Substitutions in a minibinder against a DUF4232 domain-containing protein

The target is a DUF4232 domain-containing protein from Embleya, possibly a single domain of the full protein. Its site consists of strands rich in small side chains, bordered by loops and a short helix that carry larger hydrophobic residues. Every structure and binding outcome described here comes from computation, and none has been measured.

Target sequence: MTTPNASARPVGCPESGLRITAEEPDAAMGLRATSLTMVNCGDTTRTVTGYPGIRVLDAEQAALDVEIEPGAASILTMENFQAEPRPVTLRPGERAISAVAWRNTVTDGAGAARNGRYLDVAPLPGQSRQQIAIPGGIDLGNTRRLGMGPWHTAG

Starting binder, 63 residues: DLKEFIKKLLKKGKYPKLSEEQMEKLMDEVKKEMKKVKFKSEKEKEDFIEDLVKILLMWLKFQ

The binder meets the site mainly through its second and third helices. Each candidate is made from, and compared with, the parent sequence, meaning the best design up to that point.

Candidate 1 changes glutamate 29 to methionine in the second helix, where the glutamate rests against the target's Met78. Predicted binding after the substitution is stronger, and the methionine is carried forward. It keeps the Met78 contact and also reaches the target's Phe81. A flexible, nonpolar side chain probably suits this hydrophobic pair better than a carboxylate, which is costly to shield from water.

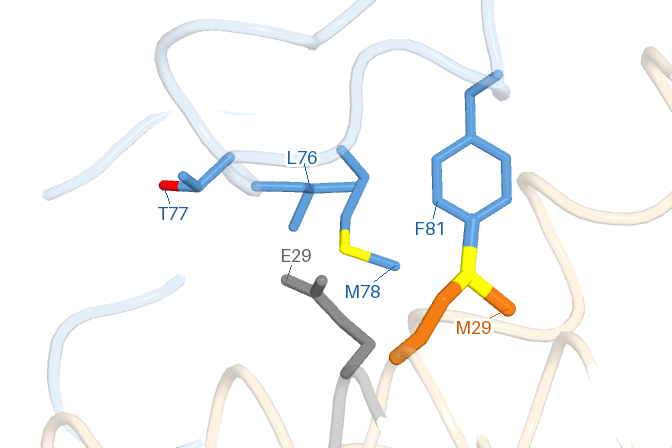
Glutamate 29 to methionine beside the target's Leu76, Thr77, Met78 and Phe81, with the old side chain gray, the new one orange and the target's residues blue. These views use one predicted model apiece and draw its polar contacts as dashes; some don't hold up in repeat predictions, and the text doesn't count them.

Candidate 2 changes lysine 25 to glutamate, also in the second helix. The lysine only grazes the target's Asn80. Computed affinity goes down, and the parent sequence stands. The glutamate brushes the target's Met78 and Asn80, contacts too faint to explain the loss.

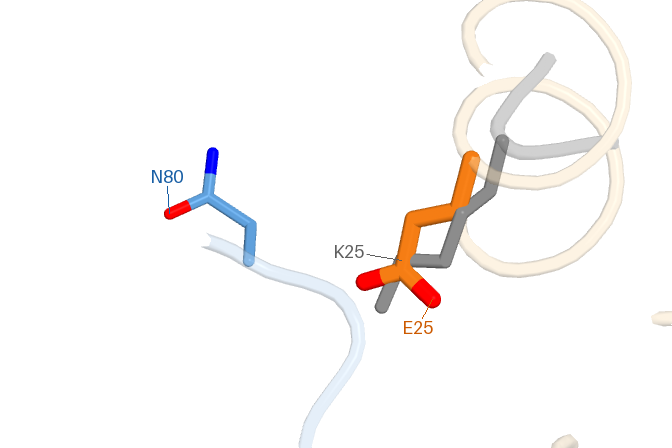
Lysine 25 to glutamate, with the target's Asn80.

Candidate 3 changes phenylalanine 62 to isoleucine in the binder's tail, where the ring lies against the target's Ser98, Ala99, Gly149, Pro150 and His152. This variant is predicted to bind more strongly and becomes the parent sequence. Isoleucine gives up Ala99 and Pro150, keeps the others and adds Ile97. A compact aliphatic group may fit this surface more easily than a rigid ring.

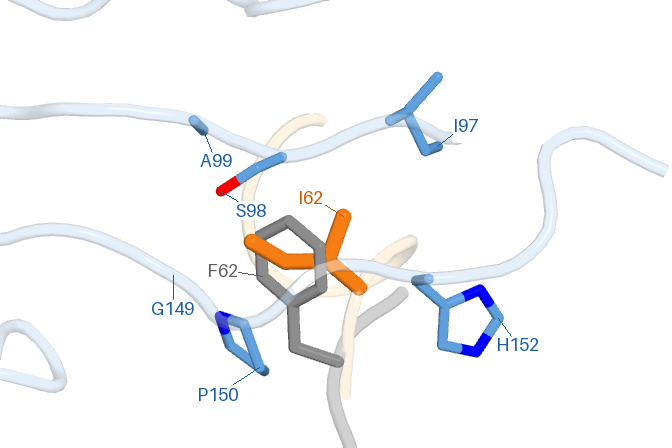
Phenylalanine 62 to isoleucine, with the target's Ile97, Ser98, Ala99 and His152.

Candidate 4 combines glutamate 21 to lysine with glutamine 63 to asparagine. Glu21, in the second helix, has no lasting contact with the target, while the terminal Gln63 lies on the target's Phe81 and hydrogen bonds to the backbone of Ala83. The modelled outcome is a large decline, and neither substitution is kept. Lys21 also stays clear of the target, and Asn63 only skims it. The shorter amide may be unable to reach its backbone partner, although the charge reversal could contribute too.

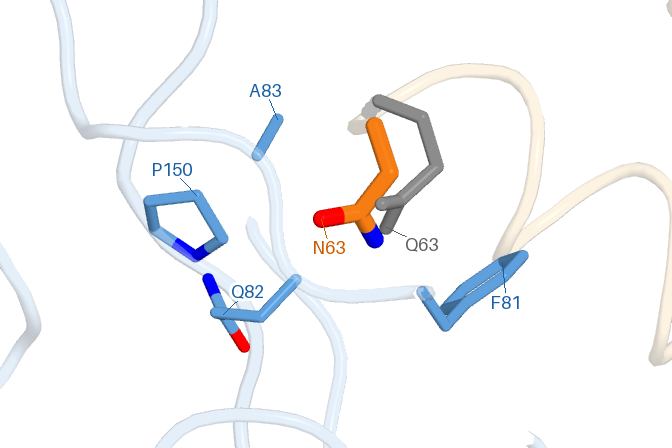
Glutamine 63 to asparagine, with the target's Phe81, Gln82, Ala83 and Pro150.

Candidate 5 returns to lysine 25 to glutamate, in a parent sequence whose lysine lies against the target's Phe81. Predicted binding is much weaker, so the lysine stays. The glutamate sits against the target's Asn80 instead, and the binder's Gln63 also loses its packing on Phe81. Lysine's longer hydrocarbon stem may be the better partner for this loop.

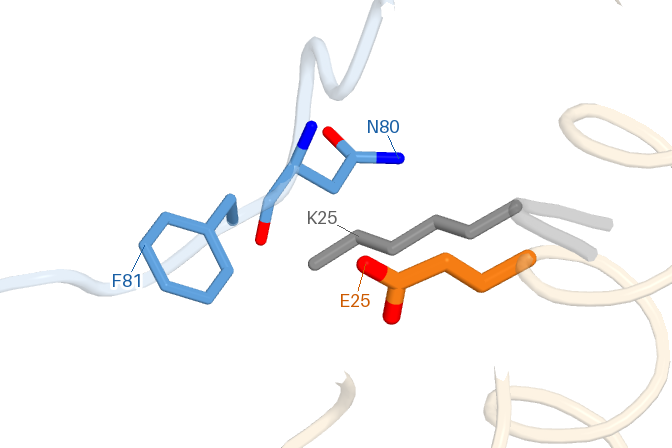
Lysine 25 to glutamate, with the target's Asn80 and Phe81.

Candidate 6 pairs methionine 58 to arginine with isoleucine 62 to threonine. Met58, in the third helix, covers the target's Ala33, Thr34 and Ala99, and Ile62 meets its Ile97, Ser98, Gly149 and His152. Expected affinity falls sharply, and both substitutions are discarded. Arg58 forms salt bridges with the target's Glu23 and Asp26 and a hydrogen bond to Ser35 but leaves Ala99, while Thr62 holds no steady contact. The new polar interactions apparently cannot repay the nonpolar packing lost across both positions.

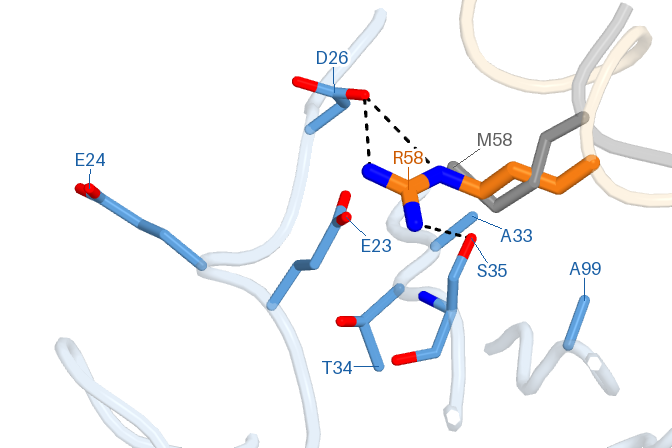
Methionine 58 to arginine, with the target's Glu23, Asp26, Ala33, Thr34, Ser35 and Ala99.

Candidate 7 makes two substitutions in the third helix, methionine 58 to asparagine and leucine 60 to methionine. Met58 covers the same strand residues as before, and Leu60 rests on the target's Phe81. The variant is modelled as a far weaker binder than the parent sequence and is set aside. Asn58 trades its packing for a hydrogen bond to the target's Ser35, Met60 only grazes Met78, and the binder's Trp59 rearranges its contacts. Both results at position 58 are consistent with a need for a nonpolar side chain, though neither isolates it.

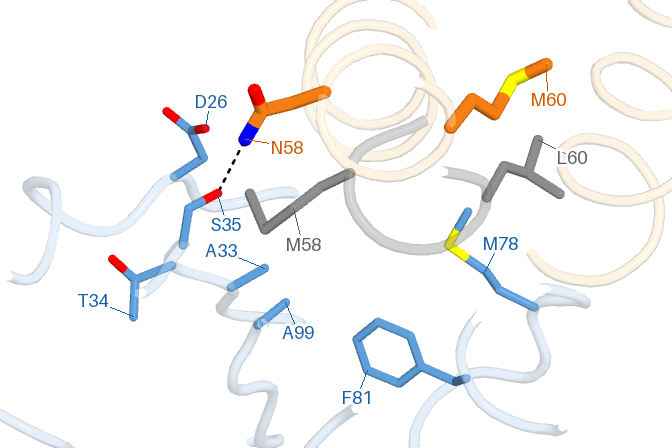
Methionine 58 to asparagine and leucine 60 to methionine, with the target's Ala33, Ser35, Met78, Phe81 and Ala99.

Candidate 8 combines lysine 32 to arginine with aspartate 51 to glutamate. Lys32, in the second helix, brushes the target's Thr77, and Asp51, in the third, sits against its Ala28. The predicted result is a steep decline, leaving the parent sequence unchanged. Arg32 touches Thr77 just as lightly, whereas Glu51 keeps Ala28 but brings its charge close to the target's Asp26. Repulsion between the acids is a plausible cause, though an effect of the arginine cannot be excluded.

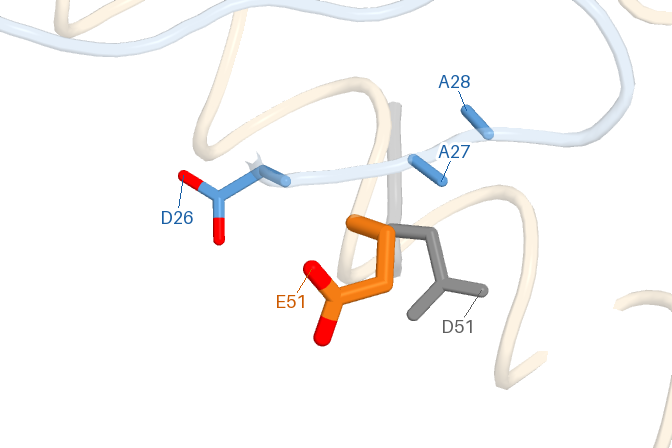
Aspartate 51 to glutamate, with the target's Asp26, Ala27 and Ala28.

Candidate 9 changes phenylalanine 48 to tyrosine in the third helix, where the ring lies on the target's Ala28 and Met29. Computed binding is stronger, and the tyrosine enters the parent sequence. It touches the same residues, so the contacts do not account for the gain. The hydroxyl may suit a partly exposed position while the ring preserves the packing.

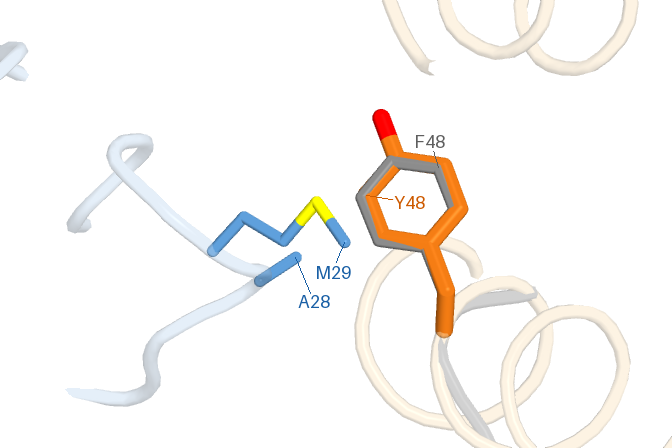
Phenylalanine 48 to tyrosine, with the target's Ala28 and Met29.

Candidate 10 changes glutamine 63 to tryptophan. The glutamine lies on the target's Phe81 and hydrogen bonds to the backbone at Phe81 and Ala83. Modelled affinity goes down, and the glutamine is retained. Tryptophan packs against the target's Met78 and Phe81 but makes neither hydrogen bond. As with asparagine, the loss suggests that glutamine's combination of reach and polarity matters here.

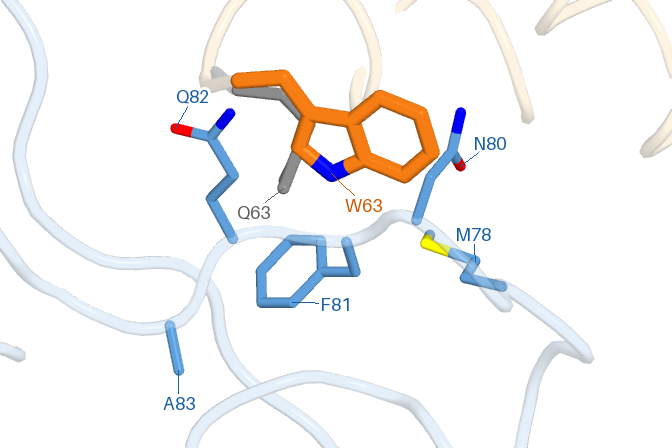
Glutamine 63 to tryptophan, with the target's Met78, Phe81 and Ala83.

Candidate 11 again changes lysine 25 to glutamate, with the lysine now in only faint contact with the target's Phe81. The variant is expected to bind more weakly and is not adopted. Glutamate makes the same faint contact, so packing alone cannot explain its repeated cost. A negative charge may be unfavorable near this target loop, which carries Glu79.

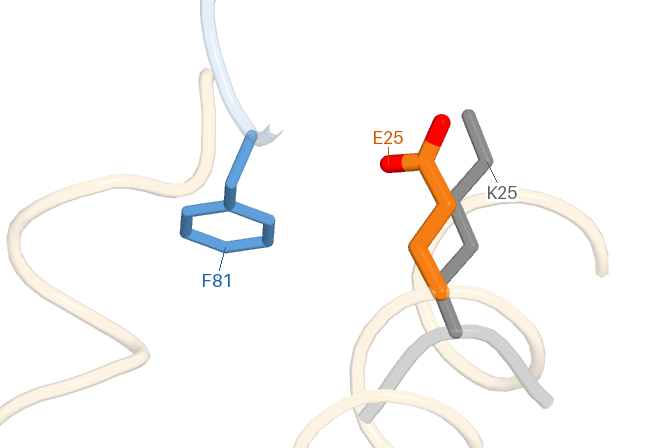
Lysine 25 to glutamate, with the target's Phe81.

Candidate 12 changes glutamate 44 to aspartate in the third helix, where the glutamate leans on the target's Met29. The prediction is essentially no change in binding, and the parent sequence stays. The shorter aspartate has no steady target contact, which suggests that the original one contributes little.

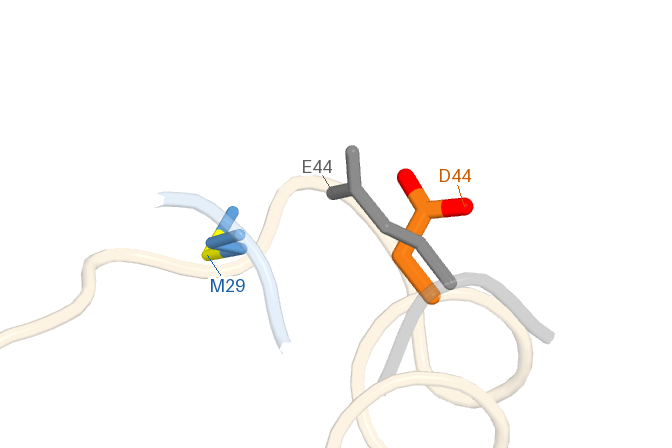
Glutamate 44 to aspartate, with the target's Met29.

Candidate 13 pairs methionine 29 to asparagine with lysine 61 to glycine. The binder's Met29 lies across the target's Met78 and Phe81, and Lys61, in the tail, grazes its Ile97 and His152. Predicted binding is weaker, and the pair is dropped. Asn29 keeps Phe81 but loses Met78, and Gly61 only brushes His152. A short polar residue at position 29 probably undoes the benefit of methionine, although the glycine's share is unknown.

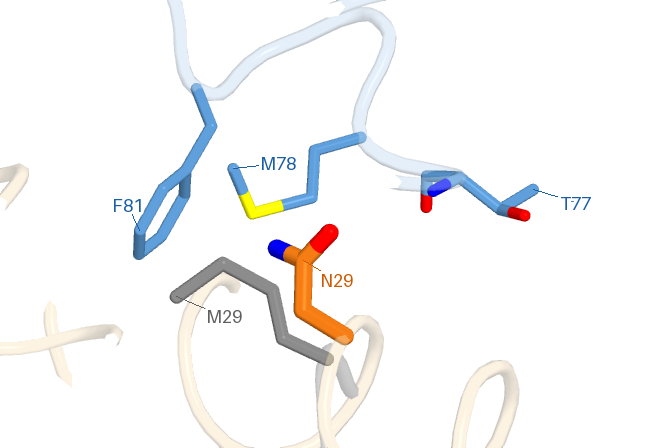
Methionine 29 to asparagine, with the target's Thr77, Met78 and Phe81.

Candidate 14 combines tryptophan 59 to leucine with lysine 61 to glycine. Trp59, in the third helix, spreads over a broad target patch that includes Ala72, Leu76, Ala99, Ala101 and Met148, while Lys61 lightly touches Ile97 and His152. Computed affinity goes up, and both substitutions are carried forward. Leu59 settles against the target's Leu76, Phe81 and Ala101, and backbone hydrogen bonds link it to Gln82 and Gly61 to His152. The binder's Lys25 and Lys32 gain hydrogen bonds to the target backbone at Asn80 and Thr77, although Ile62 loses packing. The smaller residues may let the binder seat more closely against the target's loop, but neither can be credited alone.

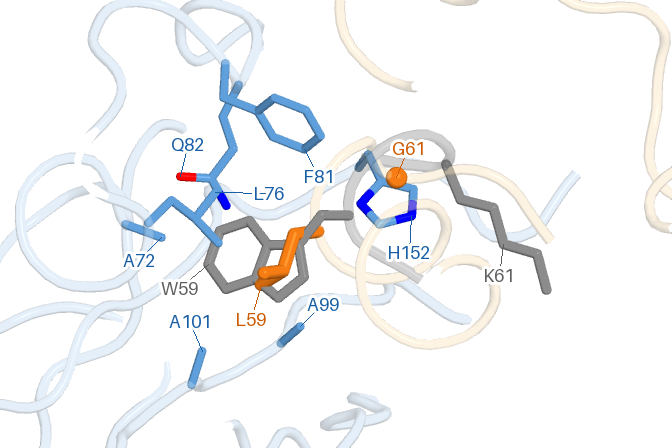
Tryptophan 59 to leucine and lysine 61 to glycine, with the target's Leu76, Phe81, Gln82, Ala101 and His152.

Candidate 15 changes leucine 56 to isoleucine in the third helix, where the leucine rests on the target's Phe81. This variant is a weaker predicted binder than the parent sequence, which is kept. Isoleucine contacts the target's Leu76 instead, and the hydrogen bonds from the binder's Lys25 and Lys32 disappear. Branching next to the backbone probably alters how the helices meet the target's loop.

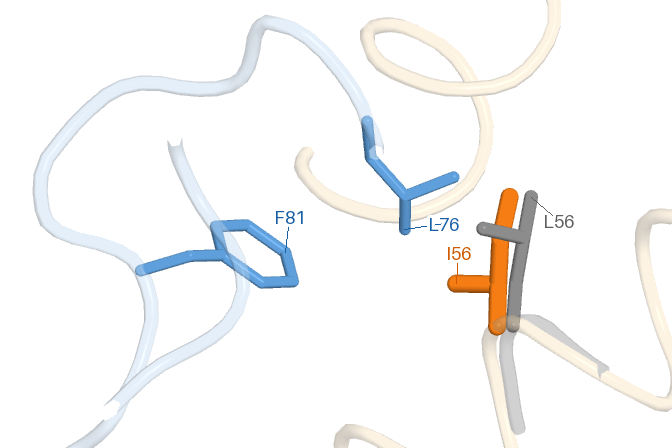
Leucine 56 to isoleucine, with the target's Leu76 and Phe81.

Candidate 16 changes leucine 59 to alanine. The leucine packs among the target's Leu76, Phe81 and Ala101, with a backbone hydrogen bond to Gln82. The modelled outcome is a large decline, and the leucine remains. Alanine only skims the target's Leu76 and Ala99, and the binder's Leu56 and Lys32 lose their holds on Phe81 and Thr77. A methyl group is likely too small to fill this space and support the neighboring contacts.

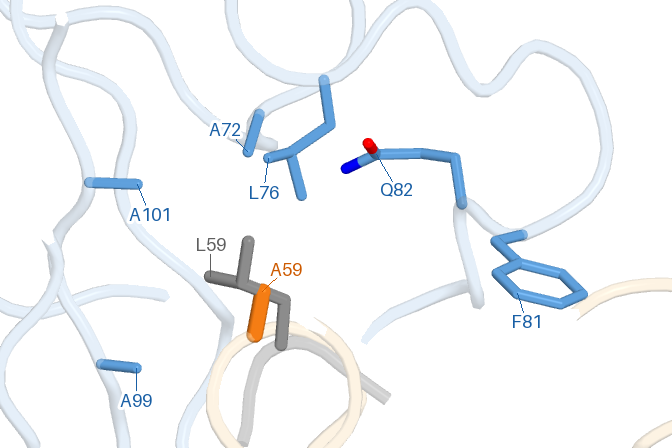
Leucine 59 to alanine, with the target's Leu76, Phe81, Gln82, Ala99 and Ala101.

The best design overall is candidate 14, which differs from the start at Met29, Tyr48, Leu59, Gly61 and Ile62. It is predicted to bind far more strongly than the starting binder, and its modelled interface is a confident one.

Final binder: DLKEFIKKLLKKGKYPKLSEEQMEKLMDMVKKEMKKVKFKSEKEKEDYIEDLVKILLMLLGIQ

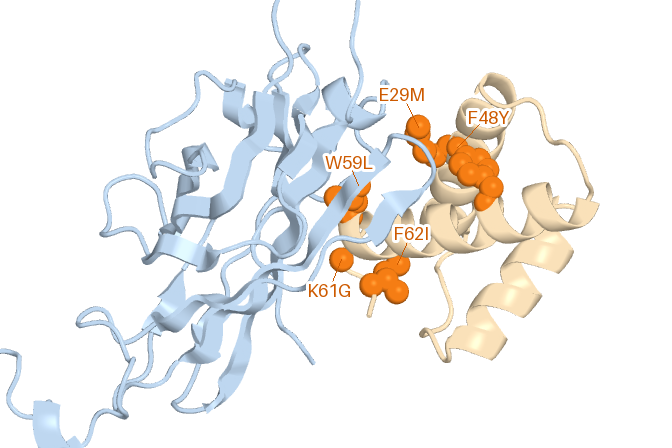
The final complex, with the target pale blue, the binder pale orange and the side chains that differ from the start as orange spheres.

The predictions favor a binder that covers the target's Leu76, Met78 and Phe81 with nonpolar side chains of the appropriate shape: methionine at position 29 and leucine at 56, 59 and 60. Along the target's strands, the favored design places Ile55 and Met58 over the small residues around Ala33, with Tyr48 on the target's Ala28 and Met29. Salt bridges from the binder's Lys54 to Asp26 and Glu33 to Arg103 flank this packing, though neither is tested directly. In the tail, the predictions favor isoleucine over phenylalanine at 62, glutamine at 63, and glycine at 61 when paired with Leu59.

The substitutions to avoid on predicted binding are glutamate at 25, isoleucine at 56, alanine at 59 and tryptophan at 63. Evidence from paired substitutions also argues, less firmly, against polar residues at 58 and 62, asparagine at 29 or 63, and a longer acid at 51, near the target's Asp26.